Nanobody variants against a RelE/ParE family toxin

The target was a bacterial type II toxin-antitoxin system RelE/ParE family toxin.

Target sequence: MQAGSLLRRLQQGEKLSMPVSKPMPAIGANCHELRINDKTKNWRIVYRIDDDAIIILEVFEKKTQQTPQRIIETCKKRIKDYDHE

Starting nanobody (VHH), numbered sequentially along the chain: QVQLQESGGGLVQPGSSLRLSCAASGFTLSDYHMHWVRQAPGKGPEWVSIIFDKGDFTNYATSVKGRFSISRDNPSKTLYLQMNSLRPEDSAVYYCARARYVVIIRGGILNFDYRGQGTQVTVSS

A model of the two together, with the target as the first chain:
């Protein structure tokens, strides 16, 4: 399933806010969770806003109310790895 | 050695369909997000589409959304682009490209680490 309209708005520099985009400070500074629902699944995209870029950290299906701890830990590791590249 | 080889291009009439293939070798395809990028003569590269490493998420440039469909078959190490309702403005060399991270900027996607040699698509009457 595609989340094209919201990602395109981010690409164009638009800042998204609640309810479509939720801040995720547990992951890191300037990190957010994008909410995308299709007919059968609730998708989430975790991303970070840098000065000149949007970094996509993870895409997952949301099955519960809370973001799974494994997703948070994966995103933290990806930020660390990306920032040290 | 890392290789990406595109195929399936050709000369077709407007309204036709083509299916491009990208054969990957020398790396584990399922570790990478994959893109299609195209470049028309005298223009800069234009991002076309992305599919995530597990195939569970796709996205498209506005110019092709609803007409193009990206897919992957990780066991066969192959990426596809189904192009329907082709228009003359779709004429370009099409490249597949791999990325470990998805970084989005205003002008496209930034962090390809390898792309193929390309396959020519020409749409004219």
């Amino acid at each position: 399933m595609q989340a094209g309209s919201l990602l395109r708005r981010l690409q164009q520099g638009e800042k998204l806010s609640m309810p479509v985009s939720k801040p995720m400070p547990a992951i890191g500074a300037n990190c957010h969770e994008l909410r995308i629902n299709d007919k059968t699944k609730n998708w989430r995209i975790v991303y970070r806003i840098d000065d000149d870029a949007i970094i996509i950290l993870e895409v997952f299906e949301k099955k519960t109310q809370q973001t799974p701890q494994r997703i948070i830990e994966t995103c933290k590791k990806r930020i660390k790895d990306y920032d040290h590249e | 050695q890392v290789q990406l080889q595109e195929s399936g291009g050709g000369l077709v009439q407007p309204g036709s369909s083509l299916r491009l293939s990208c054969a990957a070798s020398g790396f584990t395809l399922s570790d990478y997000h994959m893109h299609w990028v195209r470049q028309a003569p005298g223009k800069g590269p234009e991002w076309v589409s992305i599919i995530f490493d597990k195939g569970d998420f796709t996205n498209y440039a506005t110019s092709v959304k609803g007409r193009f469909s990206i897919s992957r078959d990780n066991p066969s190490k192959t990426l596809y682009l189904q192009m329907n309702s082709l228009r003359p403005e779709d004429s370009a060399v099409y490249y597949c490209a791999r990325a470990r991270y998805v970084v989005i900027i205003r002008g496209g996607i930034l962090n390809f680490d390898y792309r193929g040699q390309g396959t020519q698509v020409t749409v004219s009457s």

All structures and binding outcomes described here were computed, and none was measured.

The first variant carried D53S in CDR2, and its predicted engagement of the target intensified greatly. Binder Asp53 had made no stable contact, whereas the serine hydrogen-bonded to target Glu58. In CDR1, the Asp31 backbone gained a hydrogen bond to target Arg78, and His33 bonded to the backbone of target Leu57 and packed against Glu58. Removing a negative charge near the glutamate probably let both loops settle. This variant became the incumbent.

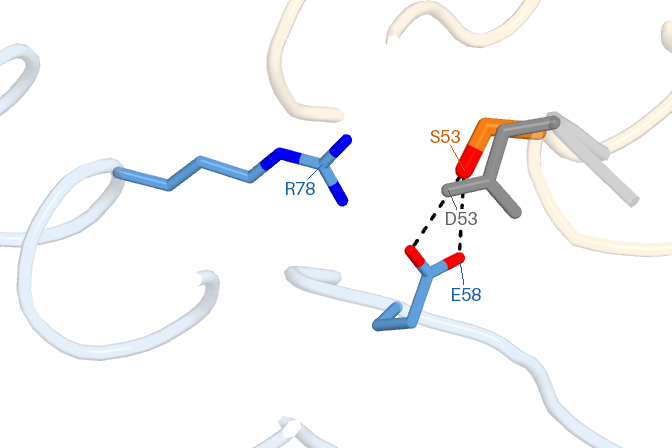
D53S with target Glu58 and Arg78, the old binder laid onto the new pose (old side chain gray, new orange, target residues blue). In every panel, a dashed line is a polar contact in that particular model; the text goes by what most predictions agree on, which may be fewer bonds.

Owing to S30I in CDR1, the modelled complex weakened sharply. Neither serine nor isoleucine held a steady contact with the target, so the contacts did not explain the loss. Ser30 was kept.

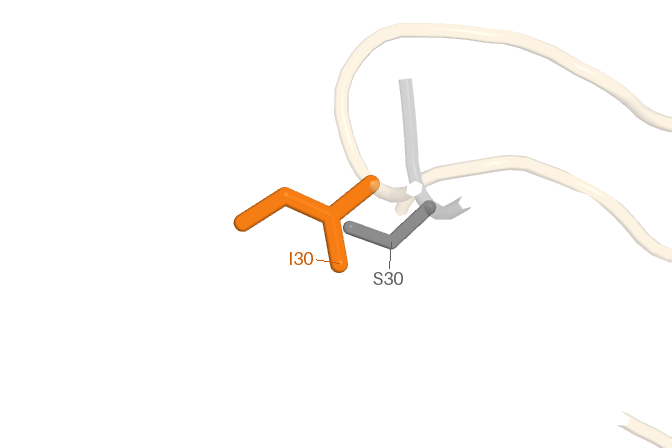
S30I, with no target residue close enough to be drawn.

Y101R in CDR3 was predicted to be strongly affinity-reducing. The tyrosine had lain against target Ile55, Asp81 and Tyr82 and hydrogen-bonded to Glu85, while the arginine variant could not be placed reliably. Although arginine could in principle pair with the nearby acids, the site seemed to need the aromatic ring. Tyr101 stayed.

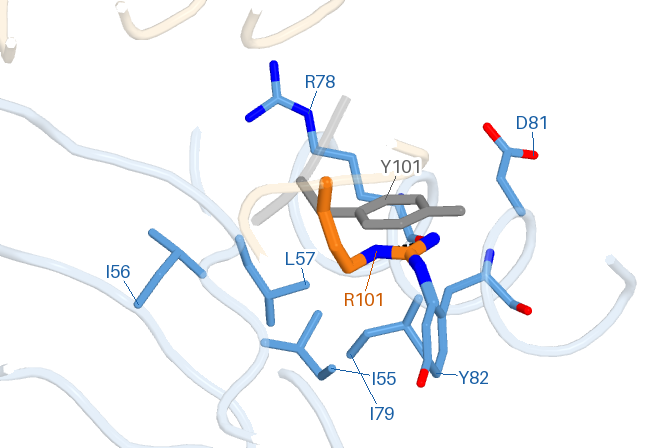
Y101R among target residues including Ile55, Asp81 and Tyr82.

Introducing F57R in CDR2 greatly lowered predicted binding. The phenylalanine had covered a nonpolar patch formed by target Ala3, Trp43 and Val59. With arginine the binding geometry was uncertain, plausibly because a charged group suited that patch poorly. The incumbent stood.

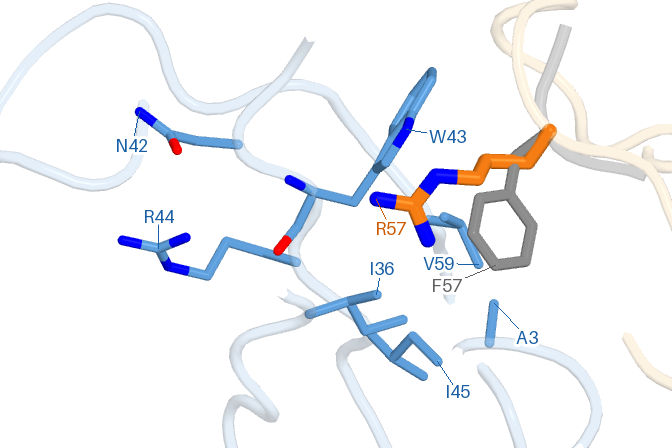
F57R laid onto the earlier design's pose, with target residues including Ala3, Trp43 and Val59.

Computed engagement by the N59H variant persisted essentially unchanged. Asn59 in CDR2 had only grazed target Gly4 and Leu7, and histidine packed against both as well as Arg8. The extra contact brought no clear advantage, and the mutation was not carried forward.

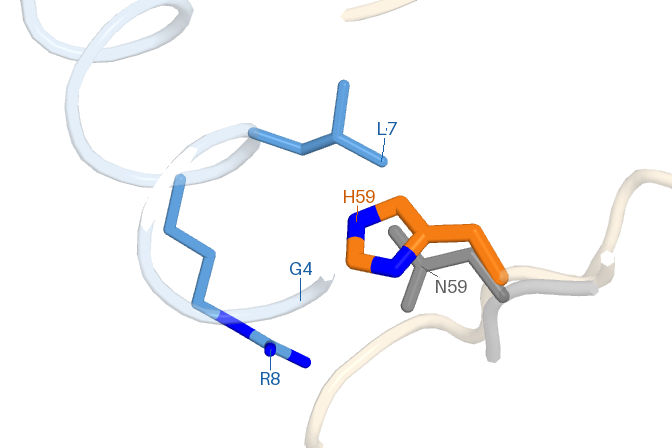
N59H with target Gly4, Leu7 and Arg8.

With F52M in CDR2, the predicted complex became much weaker. Phenylalanine had rested on target Ile56 and Val59, and the methionine variant yielded no trustworthy arrangement. Since methionine is also nonpolar, the rigid, flat shape of the ring probably mattered. The mutation was dropped.

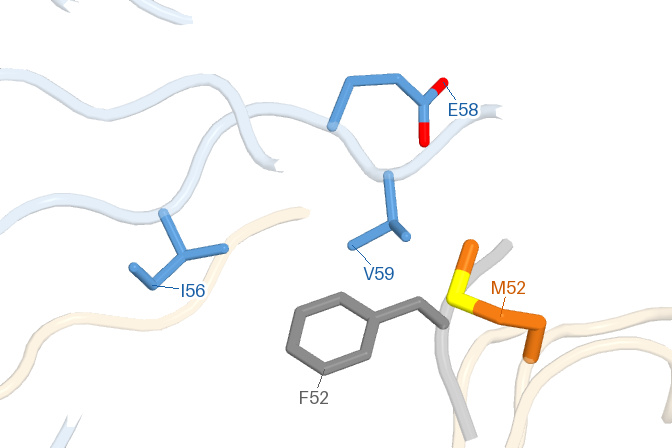
F52M with target Ile56, Glu58 and Val59.

The CDR3 pair R100K and V102I was computed to be strongly affinity-reducing. Binder Arg100 had formed salt bridges with target Asp81 and Glu85 and a backbone hydrogen bond to Arg78, but lysine merely brushed Arg78. Binder Tyr101 also lost its packing on target Asp81. Ile102 kept the valine's contacts with target Ile56. The lost salt bridges were a possible cause, but this variant could not separate the mutations. Neither was kept.

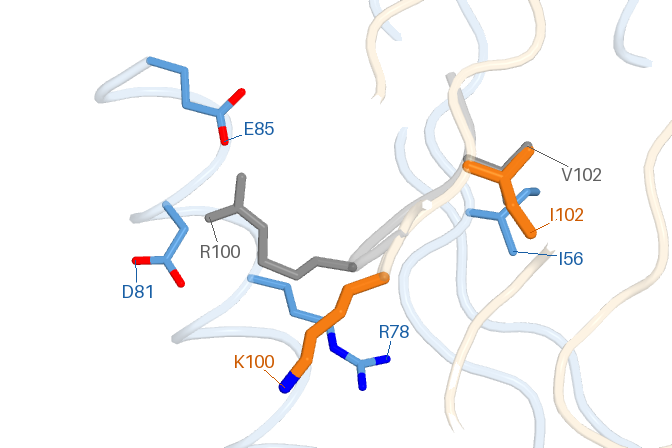
R100K and V102I with target Ile56, Arg78, Asp81 and Glu85.

Introducing K54N in CDR2 lowered modelled binding substantially. Lysine had packed along target Glu58 and Phe60, despite lying near the like charge of Arg70. The shorter asparagine made only glancing contact with target Val59, and binder His33 lost its hold on target Leu57 and Glu58. Lysine's reach apparently outweighed any repulsion, and it was retained.

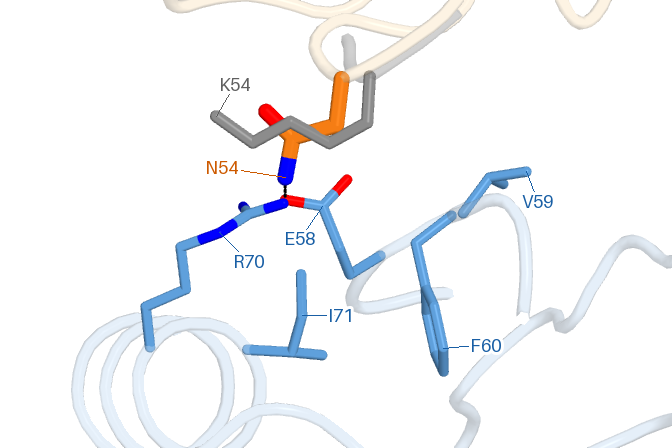
K54N with target Glu58, Val59, Phe60, Arg70 and Ile71.

Predicted engagement by the I104N variant waned steeply. Ile104 in CDR3 had packed against target Gln11 and Ile56 while pairing its backbone with that of Ile54. No dependable pose emerged for the variant. Asparagine offers the same backbone groups, so the loss of nonpolar side-chain surface was the likelier cause. The incumbent was unchanged.

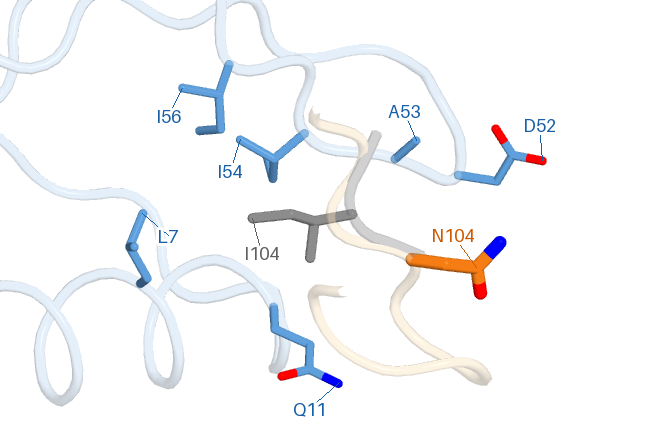
I104N among target residues including Gln11, Ile54 and Ile56.

Owing to H33K in CDR1, the computed complex weakened greatly. Histidine had bonded to the backbone of target Leu57 and lain against Glu58, whereas the lysine variant's placement was unresolved. A flexible positive side chain seemed unable to replace the compact ring, even beside a glutamate. His33 remained.

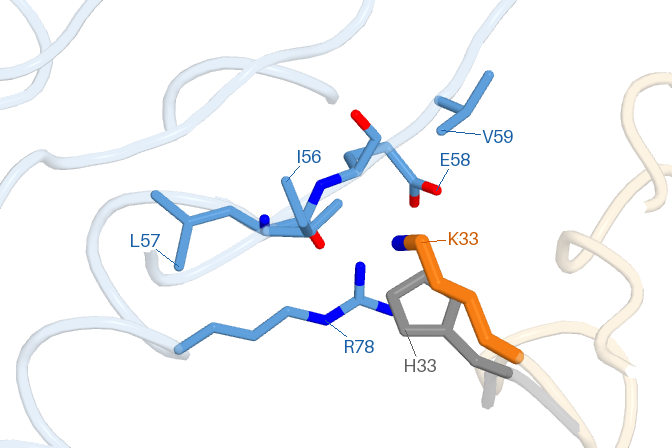
H33K laid onto the earlier design's pose, with target residues including Leu57, Glu58 and Arg78.

V102I alone was predicted to be strongly affinity-reducing. Both residues packed on target Ile56 and shared a backbone-to-backbone hydrogen bond with it, so the contacts gave no explanation. The result did show that the earlier double mutant's loss could not simply be assigned to R100K. The binder kept Val102.

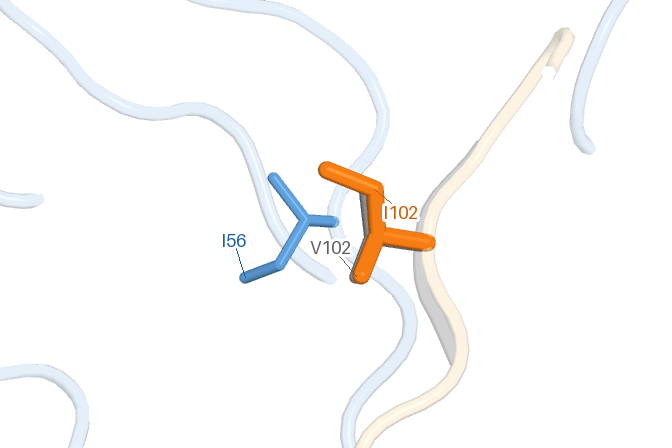
V102I with target Ile56.

Introducing H33N cut expected binding severely. Asparagine made no lasting contact where histidine had engaged target Leu57 and Glu58. Binder Ser53 and Lys54 also lost their contacts with target Glu58, and binder Asp31 its bond to target Arg78, although Lys54 picked up target Val59. Together with H33K, this suggested that the histidine ring supported the surrounding polar network. The variant was set aside.

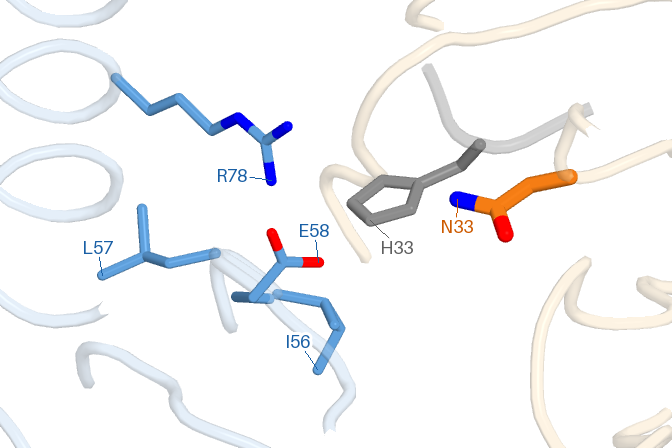
H33N with target Ile56, Leu57, Glu58 and Arg78.

Modelled engagement by the I104L variant waned, though less than with asparagine there. Leucine preserved the backbone bond to target Ile54 and the packing on Gln11 and Ile56, and added packing on Leu7 and Ile54. These contacts did not account for the decline, but the two substitutions suggested that both nonpolar character and isoleucine's branching mattered. Ile104 stayed.

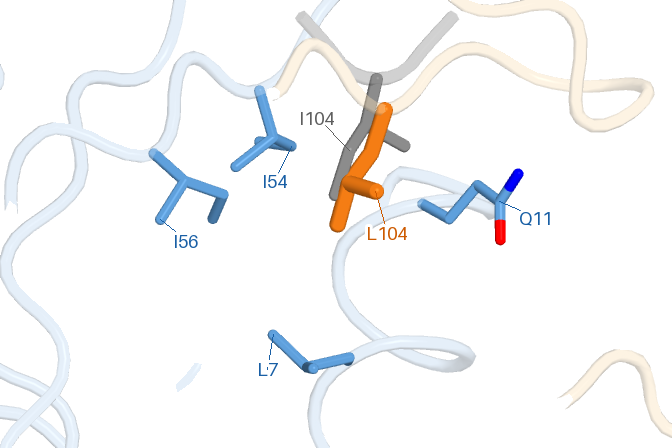
I104L with target Leu7, Gln11, Ile54 and Ile56.

With G55S in CDR2 and R106P in CDR3 together, the predicted complex strengthened. Glycine had lacked a steady contact, while serine packed against target Trp43 and hydrogen-bonded to the backbone of Val59. Binder position 106 exchanged a marginal contact with target Gly13 for one with Asp52, and binder Tyr101 lost its packing on target Asp81. The serine's contacts offered one explanation and loop stiffening by proline another, but neither mutation was tested alone. Both entered the new incumbent.

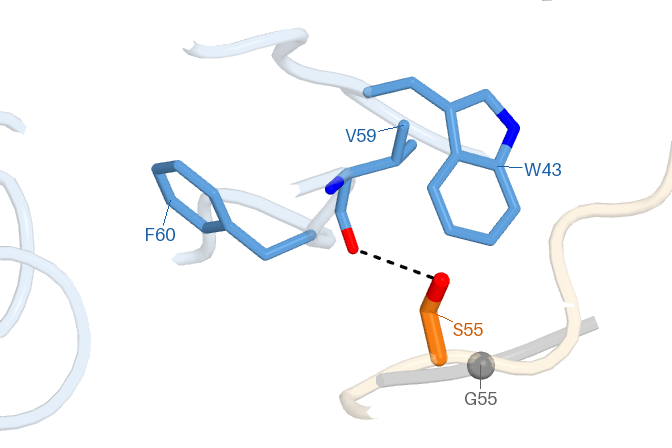
G55S with target Trp43, Val59 and Phe60.

S53H was computed to be strongly affinity-reducing. In the incumbent, Ser53 hydrogen-bonded to both target Glu58 and Arg78, and histidine kept only the Glu58 bond. Binder Asp31 and His33 lost their contacts with target Arg78, Leu57 and Glu58, and new packing by binder Phe57 and Tyr101 did not compensate. Given that aspartate had also fared poorly, the site appeared to prefer a small, neutral hydrogen-bonding group. Ser53 was retained.

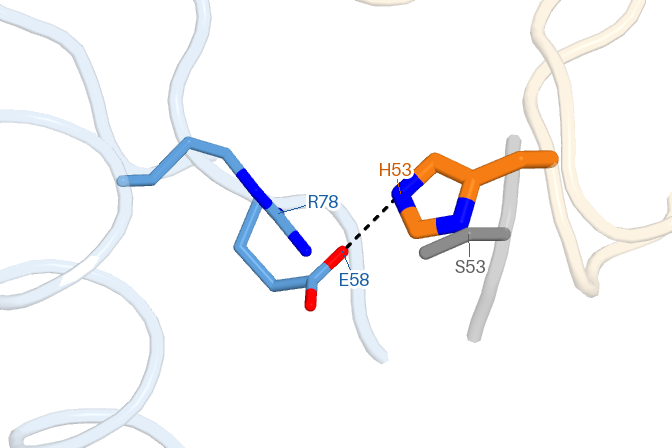
S53H with target Glu58 and Arg78.

Introducing S55L greatly lowered predicted binding. Leucine packed on target Trp43 and Val59 but lacked the hydroxyl to bond with the Val59 backbone. The same CDR1 contacts, from binder Asp31 and His33, disappeared again. Its bulk may have displaced the neighboring loop in a way that glycine and serine had not. The incumbent kept Ser55.

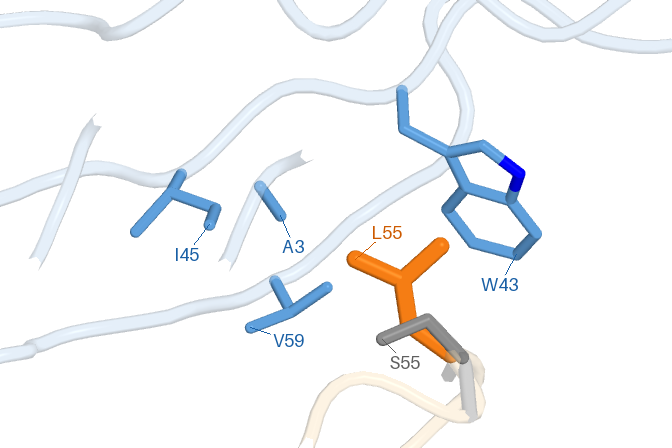
S55L with target Ala3, Trp43, Ile45 and Val59, the old binder laid onto the new pose.

Computed engagement by the F52Y variant intensified. The ring kept its contact with target Val59 and traded Ile56 for Leu7. Binder framework residue Trp47 gained packing on target Gln11 and Gln12, and binder Phe57 on target Gly4. Meanwhile binder Ser55 lost target Trp43, and binder Ile104 lost target Gln11 and Ile56. No hydrogen bond from the new hydroxyl to the target appeared, so the gain may have come from a shift in how the binder sat against the target's N-terminal helix. This variant became the incumbent.

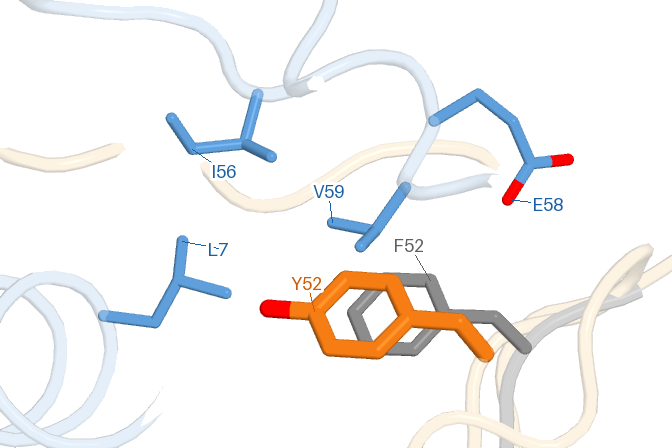
F52Y with target Leu7, Ile56, Glu58 and Val59.

When K54N was made in this new background, the modelled complex weakened sharply. Lysine had packed against target Glu58 and Ile71, and asparagine instead hydrogen-bonded to Glu58. Binder Ile104 regained its earlier packing, but binder His33 and Ser55 lost hydrogen bonds to target Arg78 and Val59 respectively, and binder Trp47 left target Gln12. The repeated loss suggested a need for lysine's length, its charge, or both. The mutation was not kept.

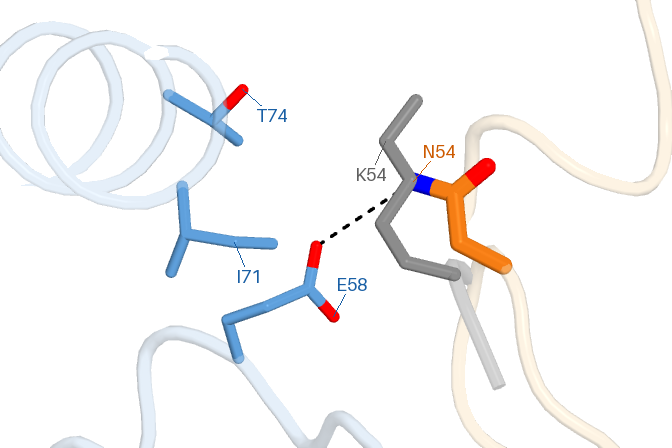
K54N with target Glu58, Ile71 and Thr74.

The best design overall carried F52Y, D53S, G55S and R106P. It was predicted to bind far better than the start, and its interface was modelled with confidence.

Final sequence: QVQLQESGGGLVQPGSSLRLSCAASGFTLSDYHMHWVRQAPGKGPEWVSIIYSKSDFTNYATSVKGRFSISRDNPSKTLYLQMNSLRPEDSAVYYCARARYVVIIPGGILNFDYRGQGTQVTVSS

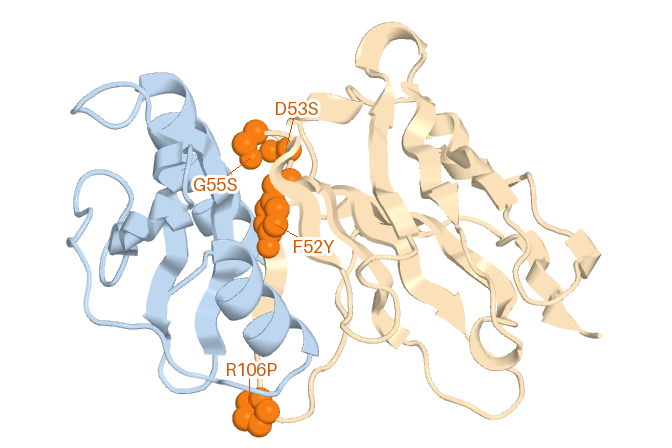
The whole final complex, with the target pale blue, the binder pale orange and the side chains that differ from the start as orange spheres.

Against this target, the predictions favored a CDR3 that paired its backbone with the strand containing target Ile54 and Ile56, using the beta-branched binder residues Val102 and Ile104. Beside these they favored an aromatic Tyr101 against target Ile55 and Tyr82. Binder Arg100 supplied salt bridges to target Asp81 and Glu85, though its contribution was never isolated.

In CDR2, the predictions favored aromatic rings at 52 and 57 over the nonpolar surface around target Leu7, Trp43 and Val59, with tyrosine preferred at 52. Around target Glu58 and Arg78 they favored a closely fitted polar group of binder residues: histidine at 33, a small neutral serine at 53 and a long lysine at 54. Serine at 55, adopted together with proline at 106, added a bond to the target backbone.

The predictions disfavored an acid at binder position 53, the bulkier residues tried at 53 and 55, arginine in place of interface rings, and a polar side chain at 104. Even conservative exchanges at 102 and 104, and isoleucine at the non-contacting position 30, reduced expected binding, so neither chemical similarity nor added contact was a dependable guide on its own.